Side-chain replacements in a minibinder against a lasso peptide biosynthesis B2 protein

A phenylalanine on a strand near the C-terminus marked the site studied on the target, the lasso peptide biosynthesis B2 protein from Spirulina. All structures and binding effects were predicted by computation, and none was measured.

Target sequence: MTWGQKWRTLRGFSRQDWGWFCLAYGLLPVVAVLLQWGGLRRTQGLLARYPLPKVDRPIAVPRLAAMVMLADRYSRPWSNCLRRSLLLLYLLQRYRITASLKIGMRRHRGVMESHAWVEWQGKVLGDRADLVETYQVFQPFK

Starting minibinder, 73 residues: MKIKITAKELARFFLFGLSNNGNFEIKGKSVKLKGKTEYTYEEAKKHVNKLDADDLVEYVKKQADKFGIEIVD

In silico complex, binder last:
């Protein structure tokens, strides 16, 4: 991302966008550390056990997903698909929205690639729409 | 070429890939993790040996045949 693109993106943020971006930016490292030390199952368990306070209002779900994706991009070199997917699920839970973690593997140009993403109402949130078609999807963990 | 790996090792590489943006490549007796550093296979195993990926073992066993990966135990 160029400096000018970063500036235009920031100037377009509502107060809610800033809140989501900052919250995601701060929590992504926490999720990353939990994954490194506890693995996938323990991290999911901890996130379920310590939820954020609920907020009862409608939101633009794709916008929340976009803010999580953007926060993950700005966290280079620590960016990764699994931590942003788990964080997105965690933030959606705050608004009483249930979505599904999907993980998958493919072989592309001789390289094994793995990916994690979130699906809600049959749609991929904040990631490429063609992921369902390009990866061999594993049964999701709970 | 057929890649010979244990199910636990493959599961650890898979979890490592998910946590580090999805790439590993097996090149004969070496592994390239995330496209940056090429390790010997044994060194690469050491990098992932603390990861708890036991939940992924059965899943990666099912996928190994699809991707030409030979599970050796």
């Amino acid at each position: 991302m160029t400096w000018g693109q970063k500036w235009r993106t920031l100037r377009g943020f509502s107060r809610q966008d800033w809140g989501w971006f900052c919250l995601a930016y701060g929590l992504l490292p926490v999720v990353a550390v939990l994954l490194q030390w506890g693995g996938l199952r323990r991290t999911q368990g901890l996130l379920a056990r310590y939820p954020l306070p609920k907020v009862d209002r409608p939101i633009a779900v794709p916008r929340l997903a976009a803010m999580v994706m953007l926060a993950d991009r700005y966290s280079r070199p620590w960016s990764n698909c699994l931590r942003r997917s788990l964080l997105l699920l965690y933030l959606l839970q705050r608004y009483r929205i249930t979505a599904s973690l999907k993980i998958g593997m493919r072989r592309h140009r001789g390289v094994m690639e793995s990916h994690a993403w979130v699906e809600w109402q049959g749609k991929v949130l904040g990631d490429r729409a063609d992921l369902v078609e390009t990866y061999q999807v594993f049964q999701p963990f709970k | 070429m057929k890649i010979k790996i244990t199910a636990k090792e493959l599961a650890r590489f898979f979890l490592f890939g998910l946590s580090n943006n999805g790439n590993f490549e097996i090149k004969g007796k070496s592994v390239k993790l995330k496209g940056k550093t090429e390790y010997t296979y044994e060194e690469a195993k050491k990098h992932v040996n603390k990861l708890d990926a036991d939940d992924l073992v059965e899943y990666v066993k099912k996928q190994a045949d699809k991707f030409g990966i030979e599970i050796v135990d």

That phenylalanine, target F138, initially met binder F14 from helix 1 and binder Y59 and Q63 from helix 3. Binder L18 lay against target L82, I103 and S114 to A116, while binder F24 paired its backbone with that of target M112. In helix 3, D55 formed a salt bridge with target R41, and F67 covered a patch around target M105. Each candidate was built on and compared with the best design so far, called the current lead. All replacements were in the binder.

(1) As for E38D, N49P and L51E, the binder ended up with better predicted binding and became the current lead. In helix 3, L51 had only grazed target Q36, whereas E51 lay against target R41 and formed a salt bridge with R42. Loop residue P49 gained contact with target G39, and binder D52 gained a hydrogen bond to the backbone of target L40. Position 38, in strand 4, made no steady contact in either form. An acid plausibly suited the arginine pair, but no replacement was tested alone.

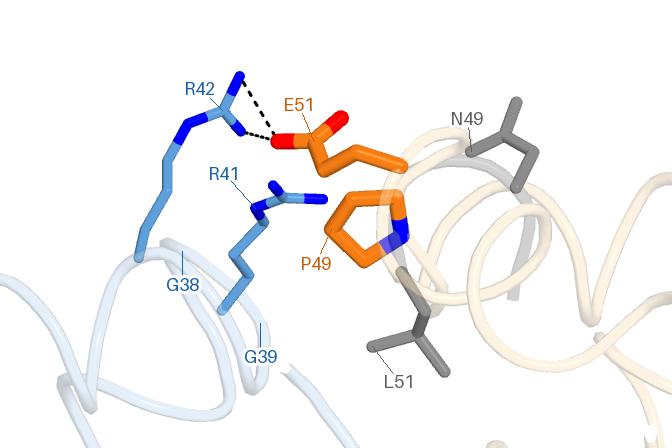
L51E and N49P near target G39, R41 and R42, with the old binder laid onto the new pose (old side chains gray, new ones orange, target residues blue). Throughout, dashed lines are the polar contacts of just the one model drawn; the description keeps to bonds found in a majority of the models.

(2) In the presence of N23K and P49S, modelled binding appeared essentially unaffected, and the current lead was kept. Loop residue 23 went from glancing contacts to a salt bridge with target E113, while S49 only brushed target G39, where proline had rested. The effects may have cancelled, or both may have been small.

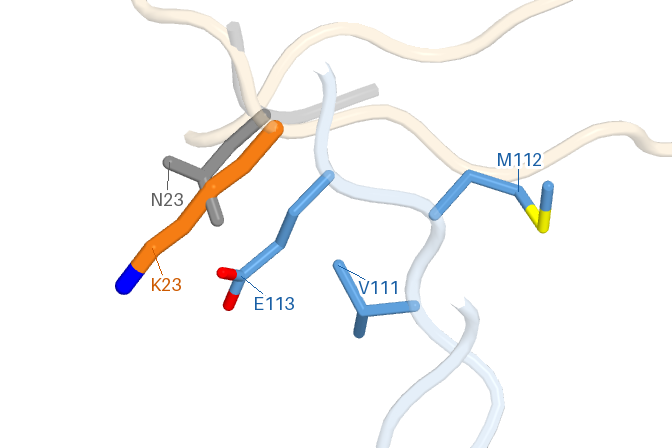
N23K beside target V111, M112 and E113.

(3) Introducing Y59Q into helix 3 raised the predicted affinity, and the replacement was carried forward. The tyrosine had touched target M105, Q136 and F138 and hydrogen-bonded to the backbones of the first two. Glutamine stayed against F138 but bonded to the backbone of target Q139 instead. Binder V60 and F67 also gained contact with F138, suggesting that the slimmer side chain let the helix settle around that ring.

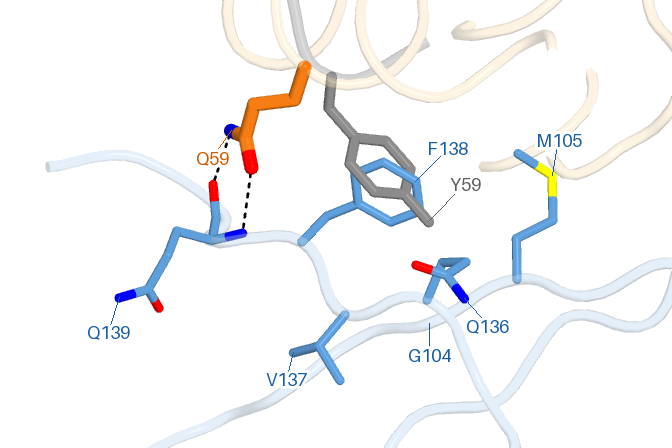
Y59Q with target M105, Q136, F138 and Q139.

(4) When S19Q and A44V were introduced, the computed complex was tighter, and this candidate became the current lead. In helix 1, the backbone of S19 had hydrogen-bonded to target N80, whereas Q19 only skimmed target G39, N80 and L82. Position 44, in helix 2, had no steady target contact before or after. The contacts did not explain the gain.

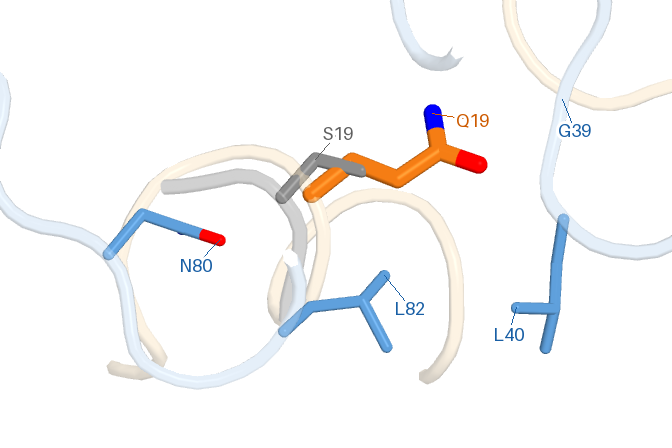
S19Q near target G39, L40, N80 and L82.

(5) The candidate carrying F14M, L18Q and Q63Y was compared with the current lead, predicted to bind worse, and set aside. M14 kept the phenylalanine's contacts with target M105 and F138 but lost I103, G104 and S114. Q18 hydrogen-bonded to target S114 and the H115 backbone but no longer reached I103 or A116. Y63 added target Q136 to its F138 contact. Thinner nonpolar packing around I103 was a plausible cause, although the three effects were not separated.

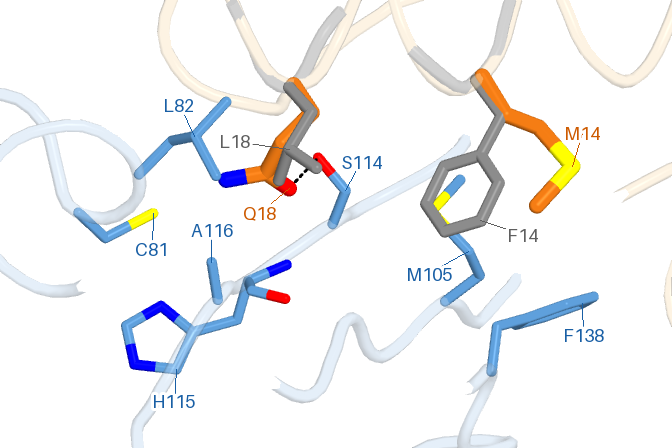
L18Q and F14M with target L82, M105, S114, H115 and F138.

(6) As for G17A, Q19V and G22V, the binder ended up binding better in the prediction, and all three were retained. V19 restored the backbone hydrogen bond to target N80. A17, like the glycine, made only marginal contact with target S114, and loop residue 22 lost its backbone hydrogen bonds to that serine. Replacing two flexible glycines may have steadied helix 1 and the following loop, but the contacts alone gave no clear explanation.

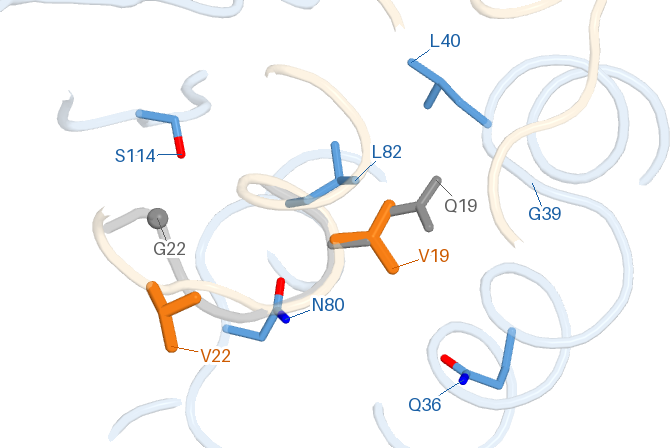
Q19V and G22V near target G39, N80, L82 and S114.

(7) In the presence of N23K and Q59Y, predicted binding appeared greatly diminished, and the current lead stood. K23 again formed a salt bridge with target E113. Y59 exchanged the bond to target Q139 for its earlier bonds to the M105 and Q136 backbones, while binder F14 lost target F138 and binder L10 and F24 lost target M105. Given candidates 2 and 3, the tyrosine was the likelier cause, perhaps because its bulk disturbed neighbouring packing.

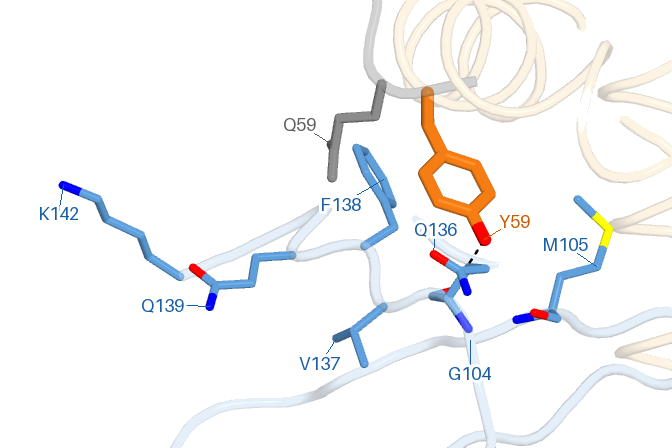
Q59Y with target M105, Q136, F138 and Q139.

(8) Introducing L15M into helix 1 lowered the computed affinity, so leucine was kept. L15 had made only faint contact with target L40 and I103. Methionine settled against L40, but binder L10 lost target M105 and binder L56 lost target I103. The longer side chain may have won its local contact at the expense of the fit elsewhere.

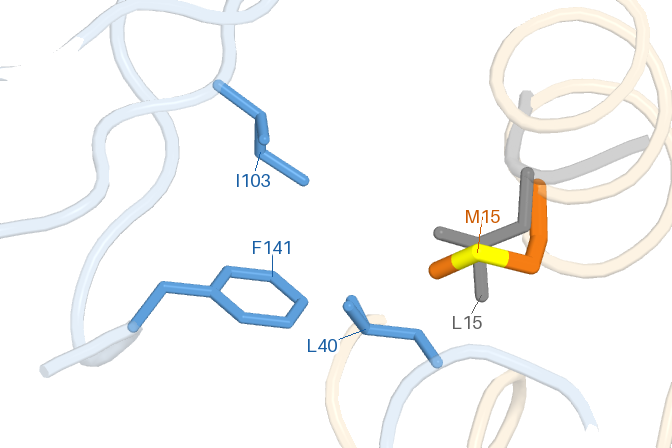
L15M beside target L40, I103 and F141.

(9) When D52H, V60A and K66F were introduced into helix 3, the modelled complex was far weaker, and the candidate was dropped. D52 had hydrogen-bonded to the backbones of target L40 and R41, a role well suited to a carboxylate, whereas H52 lay against target G38 and G39 without those bonds. A60 no longer reached target F138, and F66 touched target Q136 but could not reproduce the lysine's hydrogen bond. Any of these losses could have contributed.

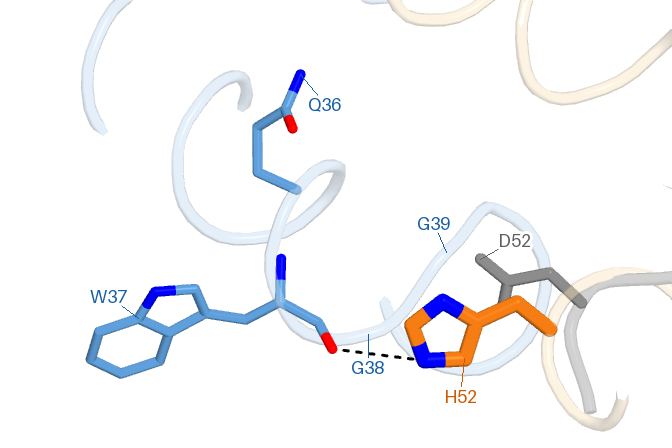
D52H near target Q36, W37, G38 and G39, with the old binder laid onto the new pose.

(10) The L18E candidate was assessed against the current lead, and its predicted binding was judged far worse. Glutamate remained against target L82 and I103, lost H115, and hydrogen-bonded to S114 and the A116 backbone. Those bonds probably could not repay the cost of stripping water from a charge in a partly nonpolar pocket. Leucine was retained.

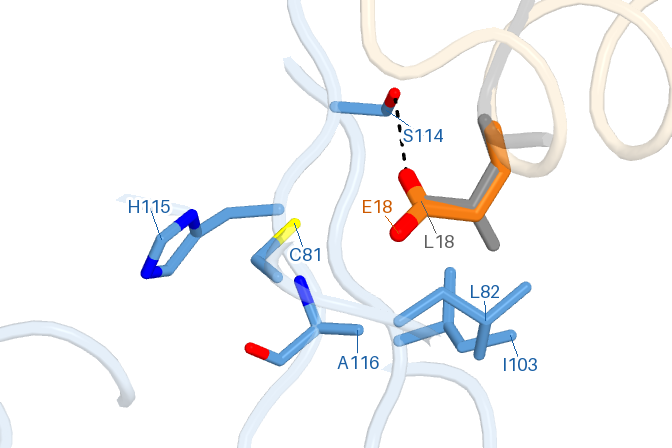
L18E among target L82, I103, S114, H115 and A116.

(11) As for P49N, D52E and Q59E, the binder ended up with much poorer computed binding, and none was adopted. N49 lost the proline's contact with target G39, yet E52 and E59 preserved their predecessors' hydrogen bonds to the target backbone. Binder F14 lost target G104, and binder L18 lost target H115. A looser loop, a longer acid or a new charge beside target F138 could each have been costly, but the contacts did not account for so large a drop.

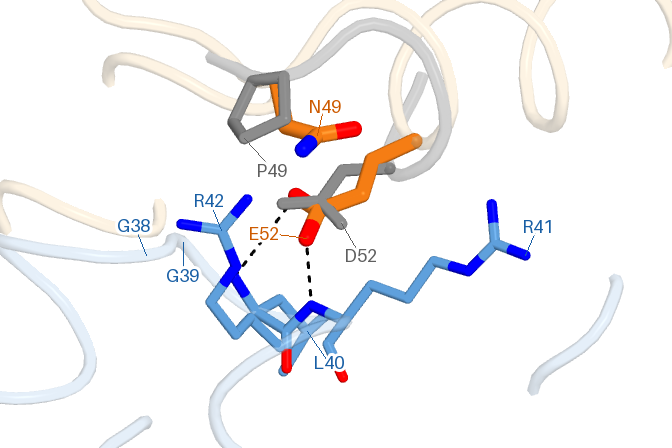
D52E and P49N with target G39, L40, R41 and R42.

(12) In the presence of Q59V, modelled binding appeared diminished, and glutamine stayed. Valine still touched target F138 but had no polar side chain to bond with the backbone of target Q139. Binder L10 also lost target M105. Nonpolar contact alone seemed insufficient to match glutamine here.

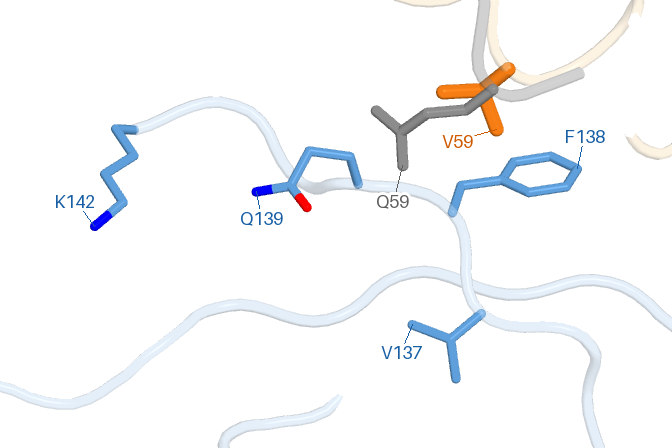
Q59V beside target V137, F138 and Q139.

(13) Introducing N21Q, P49S and G68R, all in loops, sharply lowered the predicted affinity, leaving the current lead unchanged. Residue 21 stayed against target N80 but moved its hydrogen bond from the backbone of S79 to that of C81. S49 lost target G39, and nearby binder E51 lost target R41. R68 gained a hydrogen bond from its backbone to target R107. Because P49S had been tolerated in candidate 2, the other replacements or their combination may have mattered more.

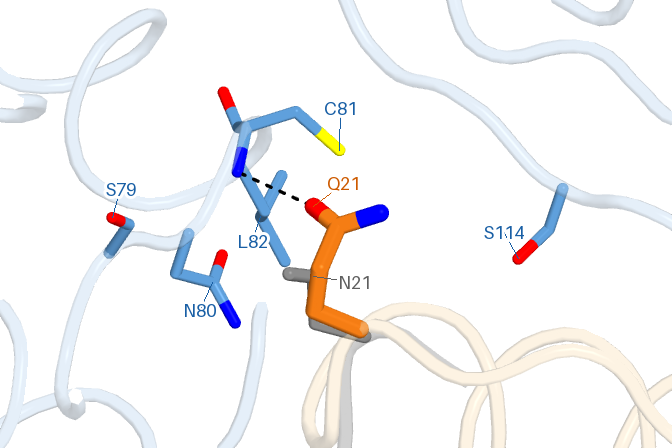
N21Q near target S79, N80 and C81.

(14) When D55I and K66R were introduced, the computed complex was weaker, and neither was kept. I55 touched target R41 and P140 but gave up the aspartate's salt bridge with R41 and its contact with F141. R66 preserved the hydrogen bond to target Q136, while binder Q63 lost its bond to the backbone of target V137. The missing charge pair was the simplest explanation, though it was not isolated.

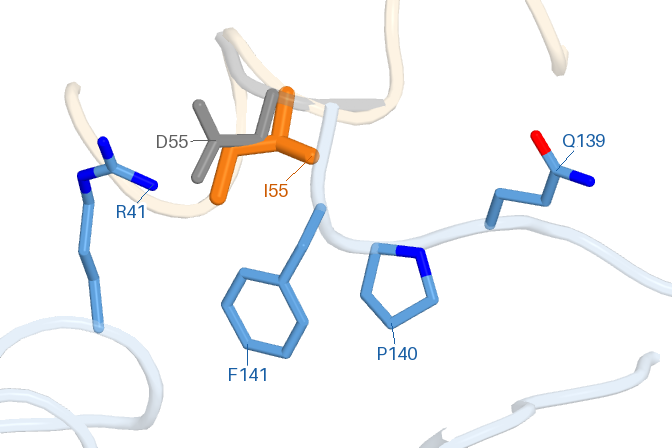
D55I with target R41, P140 and F141.

(15) The Q59N candidate was weighed against the current lead, predicted to bind less well, and discarded. Asparagine retained both the contact with target F138 and the bond to the Q139 backbone, so these alone could not explain glutamine's advantage. Binder L10 and F24 lost target M105, and binder L56 shifted from target I103 to F138 and F141. Making the same bond with a shorter side chain may have pulled the binder out of position.

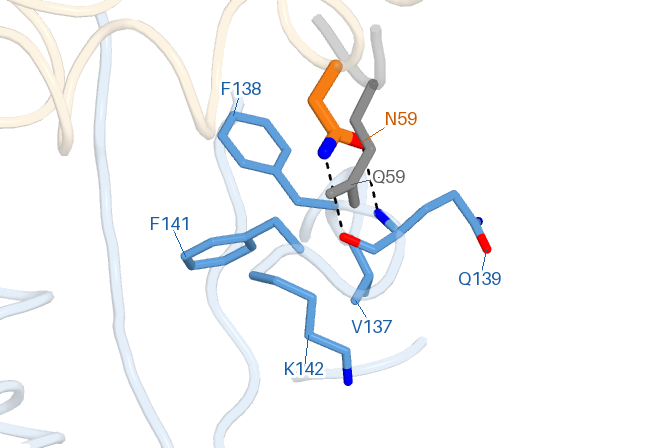
Q59N beside target F138, Q139 and F141.

(16) As for L18D, N21D and F67I, the binder ended up with far worse predicted binding and was not carried forward. It could not be placed reliably on the target, so its new contacts were unknown. Previously, L18 had occupied the pocket at target L82 and I103, N21 had bonded to the target S79 backbone, and F67 had spanned target M105, R106, M112, Q136 and F138. An acid at position 18 was a likely contributor, by analogy with candidate 10.

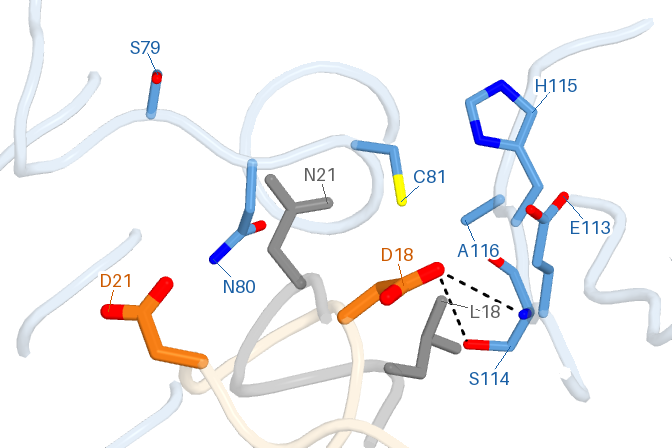
L18D and N21D with target S79, N80, S114 and H115.

(17) In the presence of F14T, V19Y and D55F, computed binding appeared diminished, and the current lead was retained. The small T14 kept target M105 and F138 but lost I103, G104 and S114. Y19 added contacts with target G39, L40 and L82 and a hydrogen bond to the L40 backbone. F55 lay against target L40 and R41 without the salt bridge. The added aromatic contacts apparently did not offset the losses.

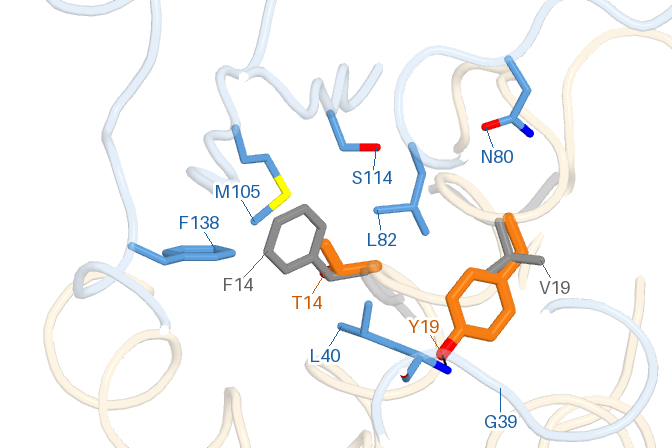
F14T and V19Y with target L40, N80, L82, M105 and F138.

Candidate 6 was the best design overall. It carried G17A, S19V, G22V, E38D, A44V, N49P, L51E and Y59Q, had a confidently modelled interface, and was predicted to bind far better than the starting design.

Final sequence: MKIKITAKELARFFLFALVNNVNFEIKGKSVKLKGKTDYTYEEVKKHVPKEDADDLVEQVKKQADKFGIEIVD

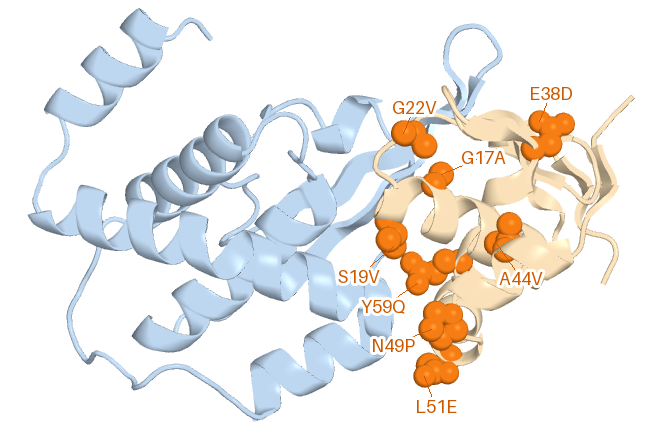
The whole final complex, with the target pale blue, the binder pale orange and side chains that differ from the start as orange spheres.

The predictions favored a nonpolar core in which binder F14 and L18 covered target L82, I103, M105 and F138, supported by binder L10, F24, L56, V60 and F67. Every candidate that replaced F14 or L18 fared worse, although only L18E was tested alone. Many poorer candidates also lost the contact between binder L10 and target M105, suggesting that the overall seating mattered more than any added local contact.

Around that core, the predictions favored polar side chains of matching length. The clearest case was glutamine at binder position 59, against target F138 and the Q139 backbone, where it outperformed tyrosine, valine and asparagine. Grouped replacements gave less direct support for acidic binder residues E51, D52 and D55 near target L40 and R41, for P49 against target G39, and for N21 at the target S79 backbone. The predictions argued against placing a charge at position 18 or a bulkier or shorter residue at 59 and, more tentatively, against removing the ring at 14 or either aspartate at 52 and 55.